Mutating a nanobody against the tail terminator

Target sequence (tail terminator, possibly a single domain of it): MSSTLIVYPYTPLLARDHLRQHLPLFELGEGVTVSTKPLPGADEERPLPYVRVSSDGGTRTAGLAATDELRLNIWHTDEGLAAELANLVEAIILAGPWPSGIRSITPRARPASPIPDPDTGDPMVVLGVTAAPKPRNL

Starting nanobody sequence: EVQLVESGGGLVQTGDSLRLSCAASGSIISTNAMAWFRQAPGKQRELVARVNSRGKANYADFAKVRFTISRDTAKQTVYLQMSSLRPEDTAVYYCAVGQGRTLYWGQGTQVTVSS

In silico complex, binder last:
Amino acid sequence: MSSTLIVYPYTPLLARDHLRQHLPLFELGEGVTVSTKPLPGADEERPLPYVRVSSDGGTRTAGLAATDELRLNIWHTDEGLAAELANLVEAIILAGPWPSGIRSITPRARPASPIPDPDTGDPMVVLGVTAAPKPRNL
Amino acid sequence: EVQLVESGGGLVQTGDSLRLSCAASGSIISTNAMAWFRQAPGKQRELVARVNSRGKANYADFAKVRFTISRDTAKQTVYLQMSSLRPEDTAVYYCAVGQGRTLYWGQGTQVTVSS
């Protein structure tokens, strides 16, 4: 009996691409940079508004569905705009239809009030969601 | 409430052209970005093209050479001109618009490209 090898996608990239395709359908989402890379530092020119998708880890427990905990950082030039953009990002990512490789995305942490980024001072919102990745056979 | 109605789909042969239309309610096209998506059987819905409120278009890689998105703000209609159609273009084509926090979709129009 042979074993089937299983690979999970890197879900931050799938979520990034999903946001890139849908945000420009909204005026608030026009011109937003969506990336998995950190916002450039305070001494560099920063492409605001900016959305970062990153991983806070996840679970790969035998007999249970896998999860990926995604972190979304939303930066803008103004505190109110950061909050509104975070609300839009949340609405898009939770509503589906989700990209191939993700079965579903559910809320994990509610958006906090905007805070200044400790490194750059830019207004920022952090929110979290849980993705259910869909594996593929090798 | 936004209403979007697609038309112009049909059965065509490889190499044919089709023009899809999306009629939008009110003045939505003048103030919002509009997009075409497609969904083939068993596949996820994917972006084909979008045009922003100022008329600037953006295309998926597969569509960049063969497809053109355009709009007529007087008629409140967005078009997708498809040329050199291939069997892999077979899908339901949807137009979409974002307004507020809501993404609105039309009912879709079927495009079928035979070999």
């Amino acid at each position: 009996m042979s074993s089937t090898l299983i690979v999970y996608p890197y879900t931050p990239l799938l979520a990034r691409d999903h946001l890139r395709q849908h945000l420009p359908l909204f005026e608030l989402g026009e011109g937003v940079t969506v990336s998995t890379k950190p916002l450039p530092g305070a001494d560099e020119e920063r492409p605001l508004p900016y959305v970062r998708v990153s991983s806070d880890g996840g679970t790969r427990t035998a007999g249970l569905a896998a999860t990926d905990e995604l972190r979304l950082n939303i930066w803008h030039t103004d505190e109110g705009l950061a909050a509104e953009l975070a609300n839009l990002v949340e609405a898009i990512i939770l509503a589906g239809p989700w990209p191939s490789g993700i079965r579903s995305i559910t809320p994990r942490a509610r958006p906090a009030s905007p805070i200044p980024d400790p490194d750059t001072g830019d207004p920022m919102v952090v929110l979290g969601v849980t993705a259910a990745p869909k594996p593929r056979n090798l | 409430e936004v209403q979007l109605v697609e038309s112009g789909g049909g059965l065509v042969q490889t190499g044919d052209s089709l023009r899809l239309s999306c009629a939008a309610s009110g003045s939505i096209i003048s103030t919002n970005a509009m997009a075409w998506f497609r969904q083939a059987p068993g596949k996820q819905r994917e972006l084909v093209a979008r045009v922003n409120s100022r008329g600037k278009a953006n295309y998926a890689d597969f569509a960049k050479v063969r497809f053109t998105i355009s709009r007529d703000t007087a008629k409140q209609t967005v078009y997708l001109q498809m040329s050199s159609l291939r069997p892999e273009d077979t899908a339901v084509y949807y137009c979409a618009v974002g307004q507020g926090r809501t993404l609105y979709w039309g009912q879709g129009t079927q495009v079928t490209v035979s070999s």

The site on the target comprises the helical residues Gln21, His22, Pro24, Leu25, Glu27, Glu84, Asn87, Leu88 and Ala91, and the loop residues Phe26, Pro99 and Ser100. Both chains are numbered sequentially, without an antibody numbering scheme.

All structures and all effects on binding are computed, not measured. Each variant is made from and compared with the reference, the best design so far. Initially that is the starting nanobody, which has no reliably modelled position on the target.

1. What does R50I do in the binder's CDR2, where the contacts of Arg50 are uncertain? Result: The predicted stability of the complex is about the same, and the reference stays. The binder's placement remains unsettled, so neither side chain can be assigned a partner.

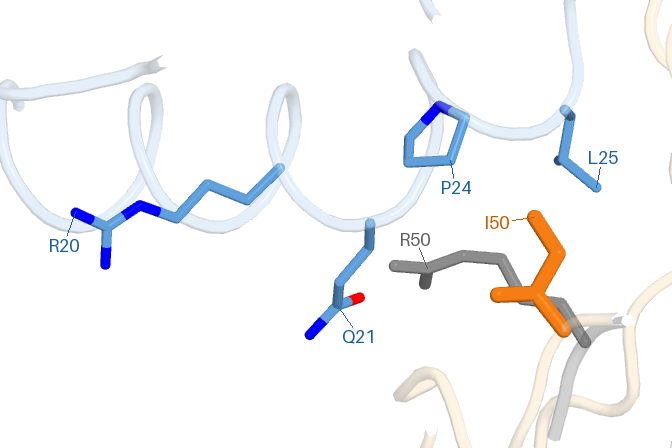
R50I, with the old side chain in gray, the new one in orange, and target Arg20, Gln21, Pro24 and Leu25 in blue. These views use one predicted model apiece and draw its polar contacts as dashes; only those that persist from model to model count as bonds in the text.

2. What if the same arginine becomes a large aromatic residue, in R50W? Result: Tryptophan is predicted to destabilize the complex and is not kept. There is no dependable structure to explain why.

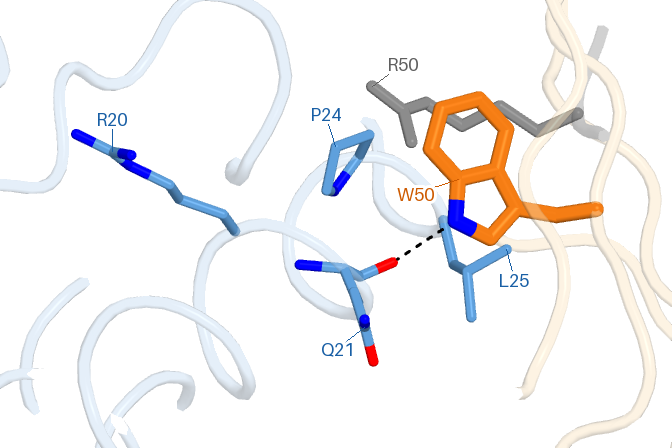
R50W beside target Arg20, Gln21, Pro24 and Leu25.

3. How does a small polar side chain fare there, in R50S? Result: Serine, too, is predicted to destabilize the complex, so Arg50 stays. The contacts are again unresolved.

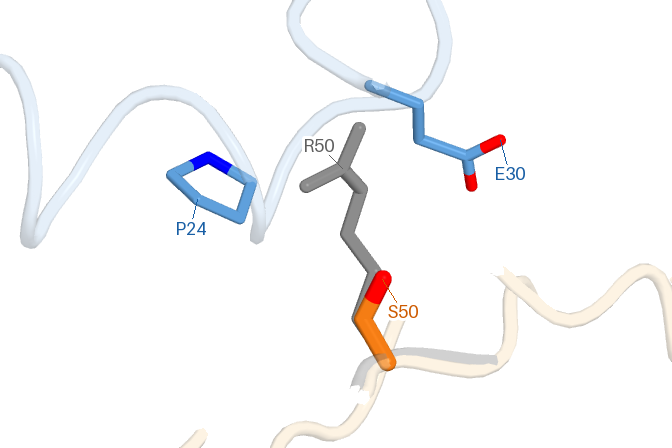
R50S with target Pro24 and Glu30, the old binder overlaid on the new pose.

4. What comes of A33T in CDR1, where Ala33 has no established contacts? Result: The mutation is predicted to stabilize the complex, and this variant becomes the reference. The binder now takes a well-defined position, with Thr33 against target Leu25. Threonine's extra bulk probably helps it reach this hydrophobic side chain.

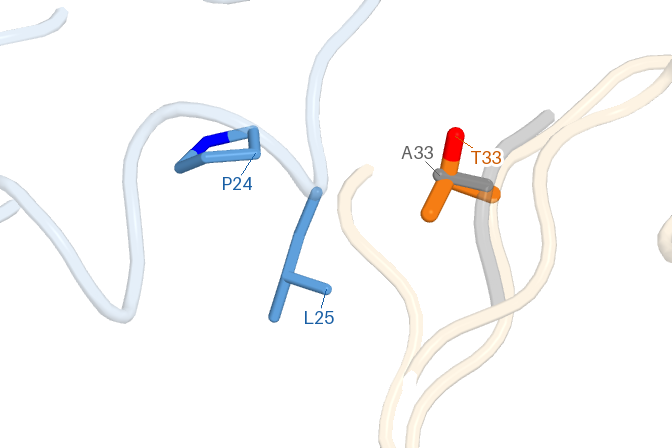
A33T near target Pro24 and Leu25.

5. Binder Arg50 now rests on target Pro24, so what does R50M do? Result: It is predicted to destabilize the complex and is dropped. The binder's position becomes uncertain, suggesting that a long, flexible side chain alone cannot stand in for arginine.

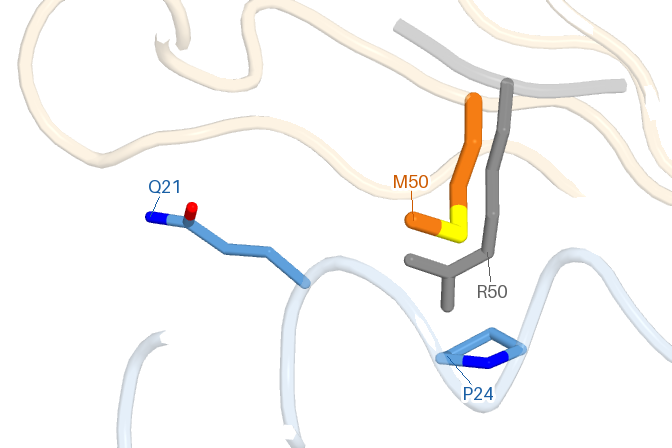
R50M alongside target Gln21 and Pro24.

6. What if R50G removes the side chain that meets target Pro24? Result: A large destabilization is predicted, and the reference stands. No reliable placement emerges, perhaps because glycine gives up the packing on proline and loosens the binder's backbone.

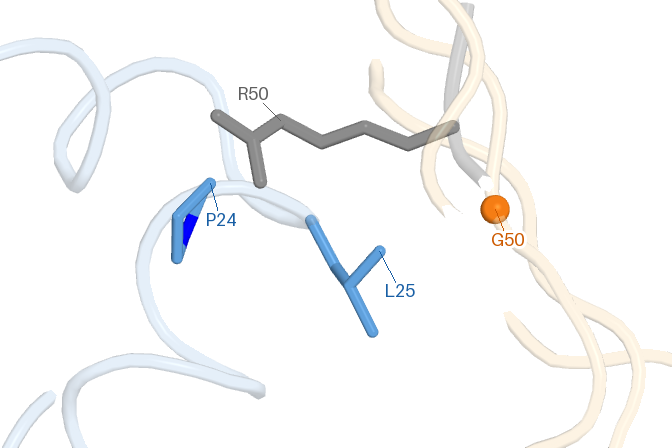
R50G with target Pro24 and Leu25.

7. What does G98M do in CDR3, where Gly98 makes a backbone-to-backbone hydrogen bond with target Leu25? Result: Methionine is predicted to destabilize the complex greatly, so glycine stays. The binding geometry is no longer defined. Two backbones this close may leave little room for a side chain.

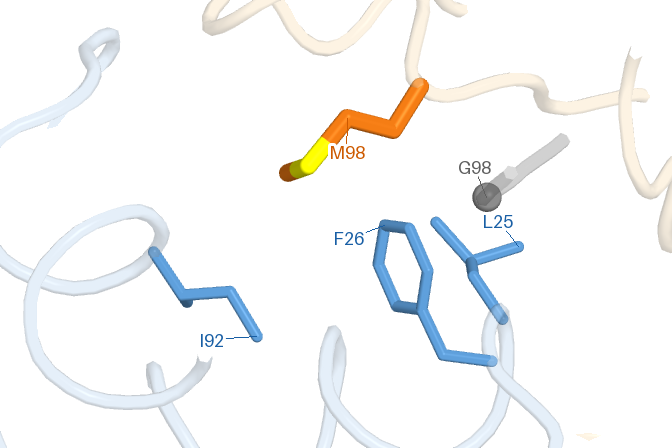
G98M near target Leu25, Phe26 and Ile92.

8. How does G98H fare, placing a polar ring on the residue bonded to target Leu25? Result: The prediction is a less stable complex, and histidine is set aside. This variant cannot be placed reliably either, which is consistent with crowding.

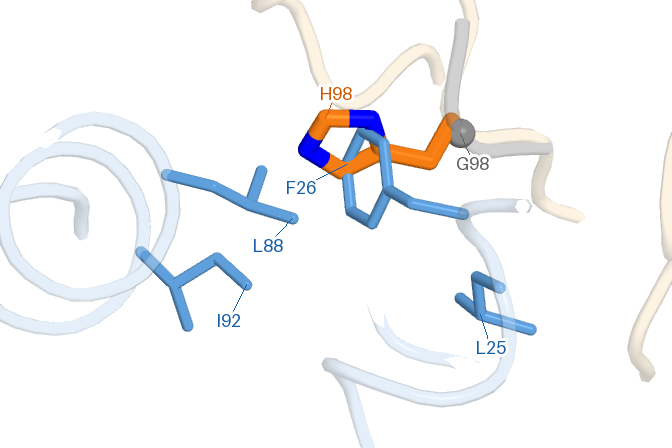
G98H overlaid on the earlier design's pose, with target Leu25, Phe26, Leu88 and Ile92.

9. What happens when R50P replaces the arginine lying against target Pro24? Result: Proline is predicted to destabilize the complex severely and is discarded. The binder has no settled position. Besides removing arginine's contact, proline may distort the strand that carries it.

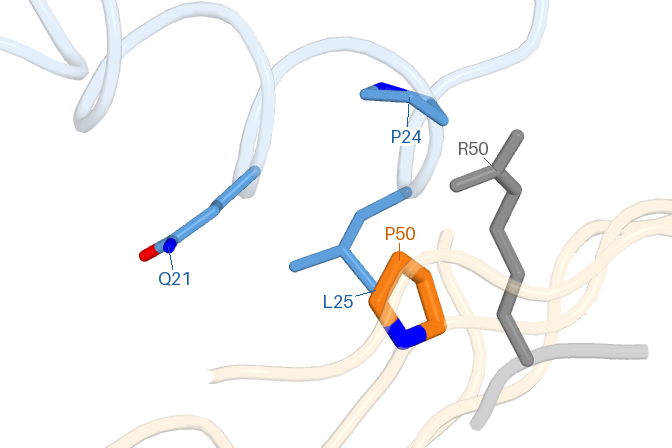
R50P beside target Gln21, Pro24 and Leu25.

10. What does R101Y do in CDR3, where Arg101 lies against target Asn87 and Leu88? Result: Tyrosine is predicted to stabilize the complex and joins A33T in the reference. It keeps both contacts and adds a hydrogen bond to Asn87, and a ring bearing a hydroxyl plausibly suits this partly polar, partly hydrophobic helix face. Elsewhere, binder Thr33 and Ser53 gain hydrogen bonds to target Glu27. Binder Phe37 leaves target His22, and binder Leu47 loses its backbone hydrogen bond to target Gln21.

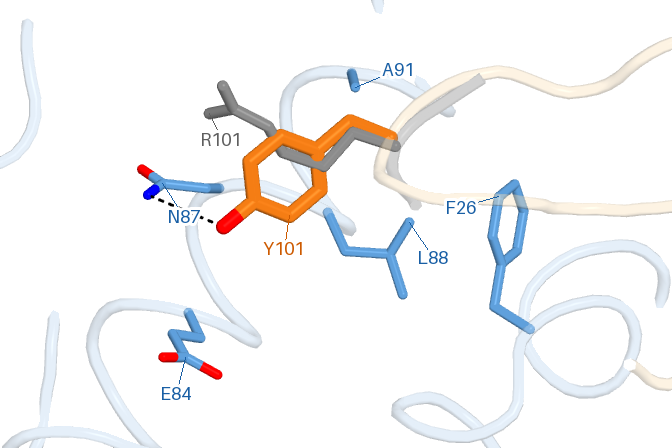
R101Y among target Phe26, Glu84, Asn87, Leu88 and Ala91.

11. With binder Gly98 still bonded to the backbone of target Leu25, what does G98L do? Result: It is predicted to destabilize the complex sharply and is not kept. The modelled placement becomes unreliable. Despite the hydrophobic surroundings, space seems to matter more here than added nonpolar surface.

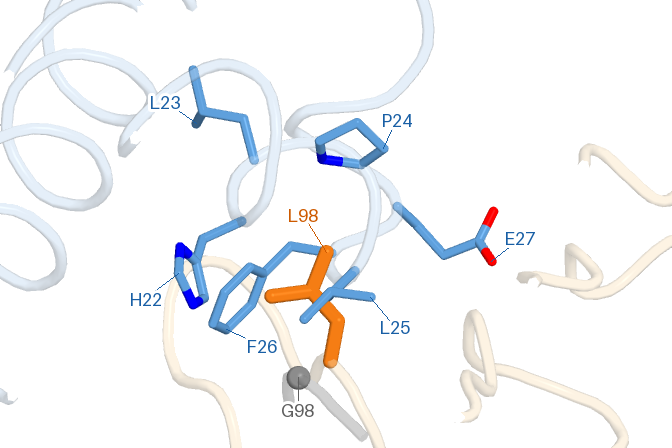
G98L overlaid on the earlier design's pose, with target His22 through Glu27.

12. What follows from T33L, given that binder Thr33 touches target Leu25 and hydrogen-bonds to target Glu27? Result: The complex is predicted to be much less stable, so threonine remains. The new contacts cannot be read with confidence. Leucine lacks the hydroxyl and may be too long for the space.

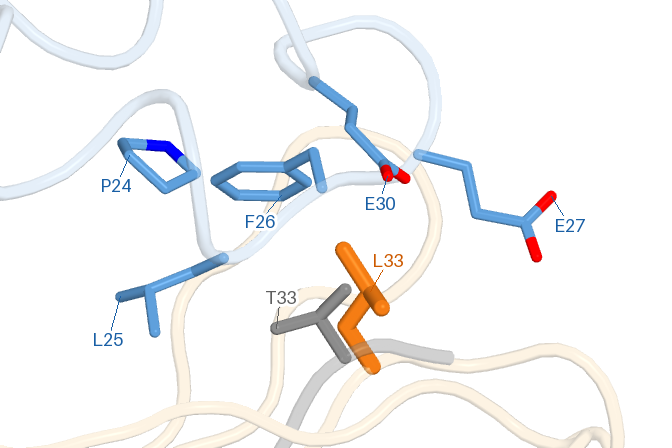
T33L with target Pro24, Leu25, Phe26, Glu27 and Glu30.

13. What does L103I do in CDR3, where Leu103 sits against target His22, Leu25 and Phe26? Result: The mutation is predicted to stabilize the complex greatly and is carried forward with A33T + R101Y. Isoleucine touches the same three residues, so its own partners do not explain the gain. Its branching nearer the backbone may reseat the binder: Phe37 regains target His22 and Leu47 regains its bond to target Gln21, while Thr33 and Ser53 lose their bonds to target Glu27.

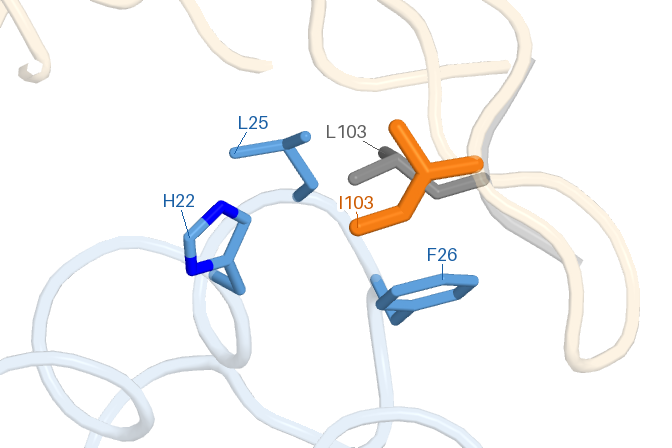
L103I beside target His22, Leu25 and Phe26.

14. What if Y101R restores the original residue where binder Tyr101 now rests on target Asn87 and Leu88? Result: The reversal is predicted to destabilize the complex, and tyrosine stays. Arginine touches Asn87 but misses Leu88, suggesting that covering both is part of tyrosine's value.

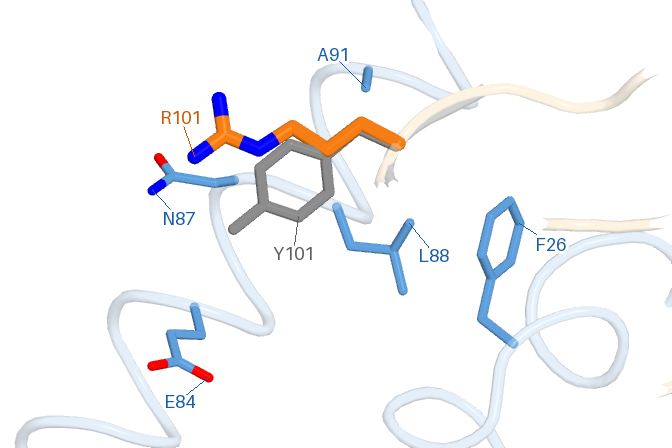
Y101R among target Phe26, Glu84, Asn87, Leu88 and Ala91.

15. Binder Gly98 now only grazes target Leu25 and Phe26, so how does G98P fare? Result: Proline is predicted to destabilize the complex strongly and is rejected. It does pack against both residues, and binder Arg45 reaches target Pro97, but binder Gln44 loses its hydrogen bond to the backbone of target Ser100. The added packing may come at the cost of a loop shape that glycine allows.

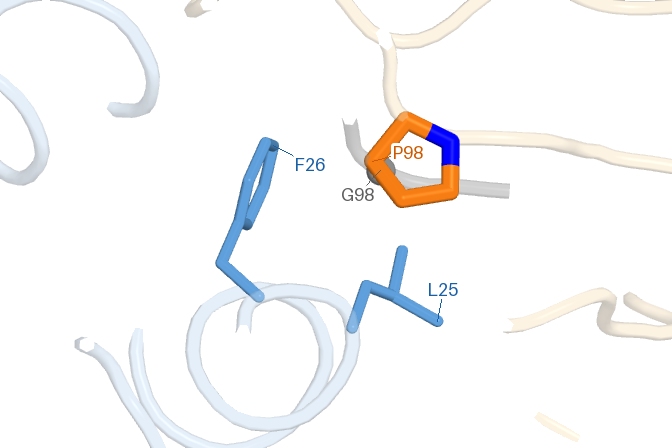
G98P next to target Leu25 and Phe26.

16. What does T33I do, now that binder Thr33 contacts only target Leu25? Result: A loss of stability is predicted, and threonine is retained. Isoleucine touches target Leu25 and Phe26. Binder Arg50 gains a salt bridge to target Glu30, and binder Ala96 and Trp105 meet target Leu25 and His22 respectively, while binder Leu47 stops packing on target Gln21. These changes, mostly gains, do not explain the outcome, though the position may prefer a smaller, partly polar residue.

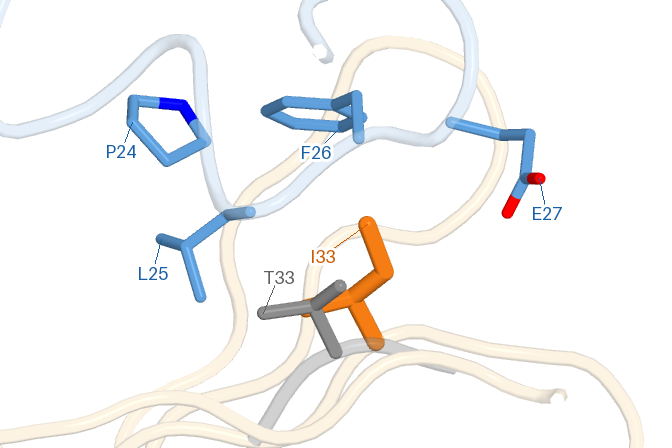
T33I near target Pro24, Leu25, Phe26 and Glu27.

17. What happens when Y101I swaps the ring on target Asn87 and Leu88 for a branched aliphatic chain? Result: This is predicted to destabilize the complex by a wide margin, leaving the reference unchanged. Isoleucine meets target Leu88 and Ala91 but loses Asn87. Hydrophobic contact alone appears insufficient on this helix.

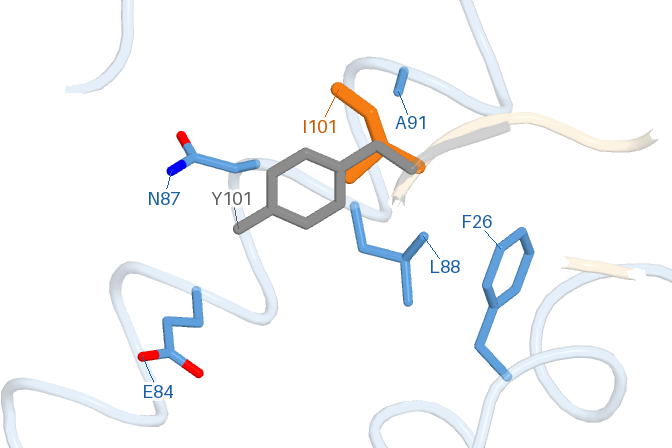
Y101I with target Phe26, Glu84, Asn87, Leu88 and Ala91.

18. What does T102W do in CDR3, where Thr102 just brushes target Phe26? Result: Tryptophan is predicted to destabilize the complex heavily and is not adopted. It makes hardly any contact with Phe26 either, although binder Trp105 gains packing on target His22. The contacts leave the loss unexplained; the bulky ring may disturb the loop between Tyr101 and Ile103.

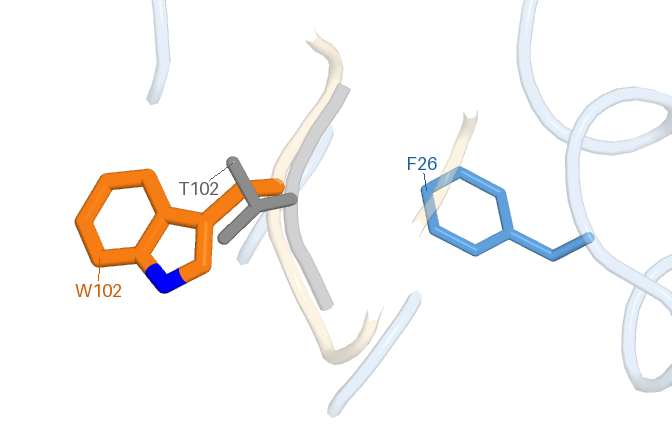
T102W beside target Phe26.

The best design overall is A33T + R101Y + L103I. Its interface is modelled with confidence, and its complex is predicted to be far more stable than that of the starting nanobody.

Final sequence: EVQLVESGGGLVQTGDSLRLSCAASGSIISTNTMAWFRQAPGKQRELVARVNSRGKANYADFAKVRFTISRDTAKQTVYLQMSSLRPEDTAVYYCAVGQGYTIYWGQGTQVTVSS

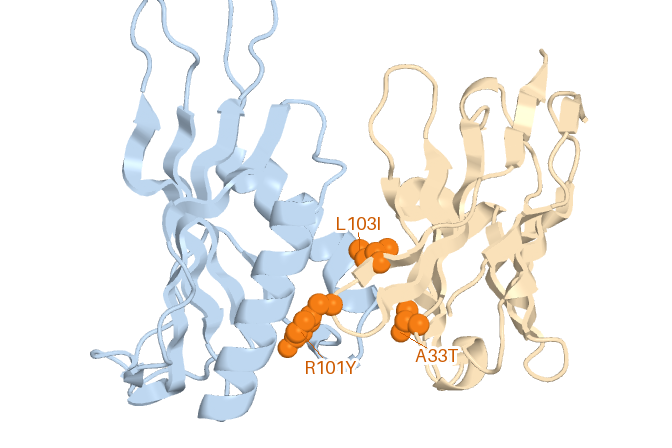
The whole final complex, with the target in pale blue, the binder in pale orange and the side chains of A33T + R101Y + L103I as orange spheres.

What does this target want from a binder? The predictions favor close packing around target Leu25, supplied by binder Thr33, Ala35, Phe37 and Ile103. Phe37 and Ile103 also meet target His22, and Ile103 covers target Phe26. Shape matters here: isoleucine is much preferred to leucine at binder position 103, and compact threonine to alanine, leucine or isoleucine at 33. At 101, the favored residue is tyrosine, which spans target Asn87 and Leu88.

Around this core, binder Arg50 rests on target Pro24, and binder Arg54 forms a salt bridge with target Glu27. The nanobody's framework also takes part, with Leu47 hydrogen-bonded through its backbone to target Gln21, and Gln44 lying on target Pro99 and Ser100 and bonded to the latter's backbone.

The predictions argue against replacing binder Gly98, putting a bulky ring at 102 or using a purely aliphatic residue at 101. They also favor keeping Arg50, which only isoleucine matches, and then in a design with no settled position. Extra contacts alone are a poor guide, since variants that add them can still be predicted to destabilize the complex.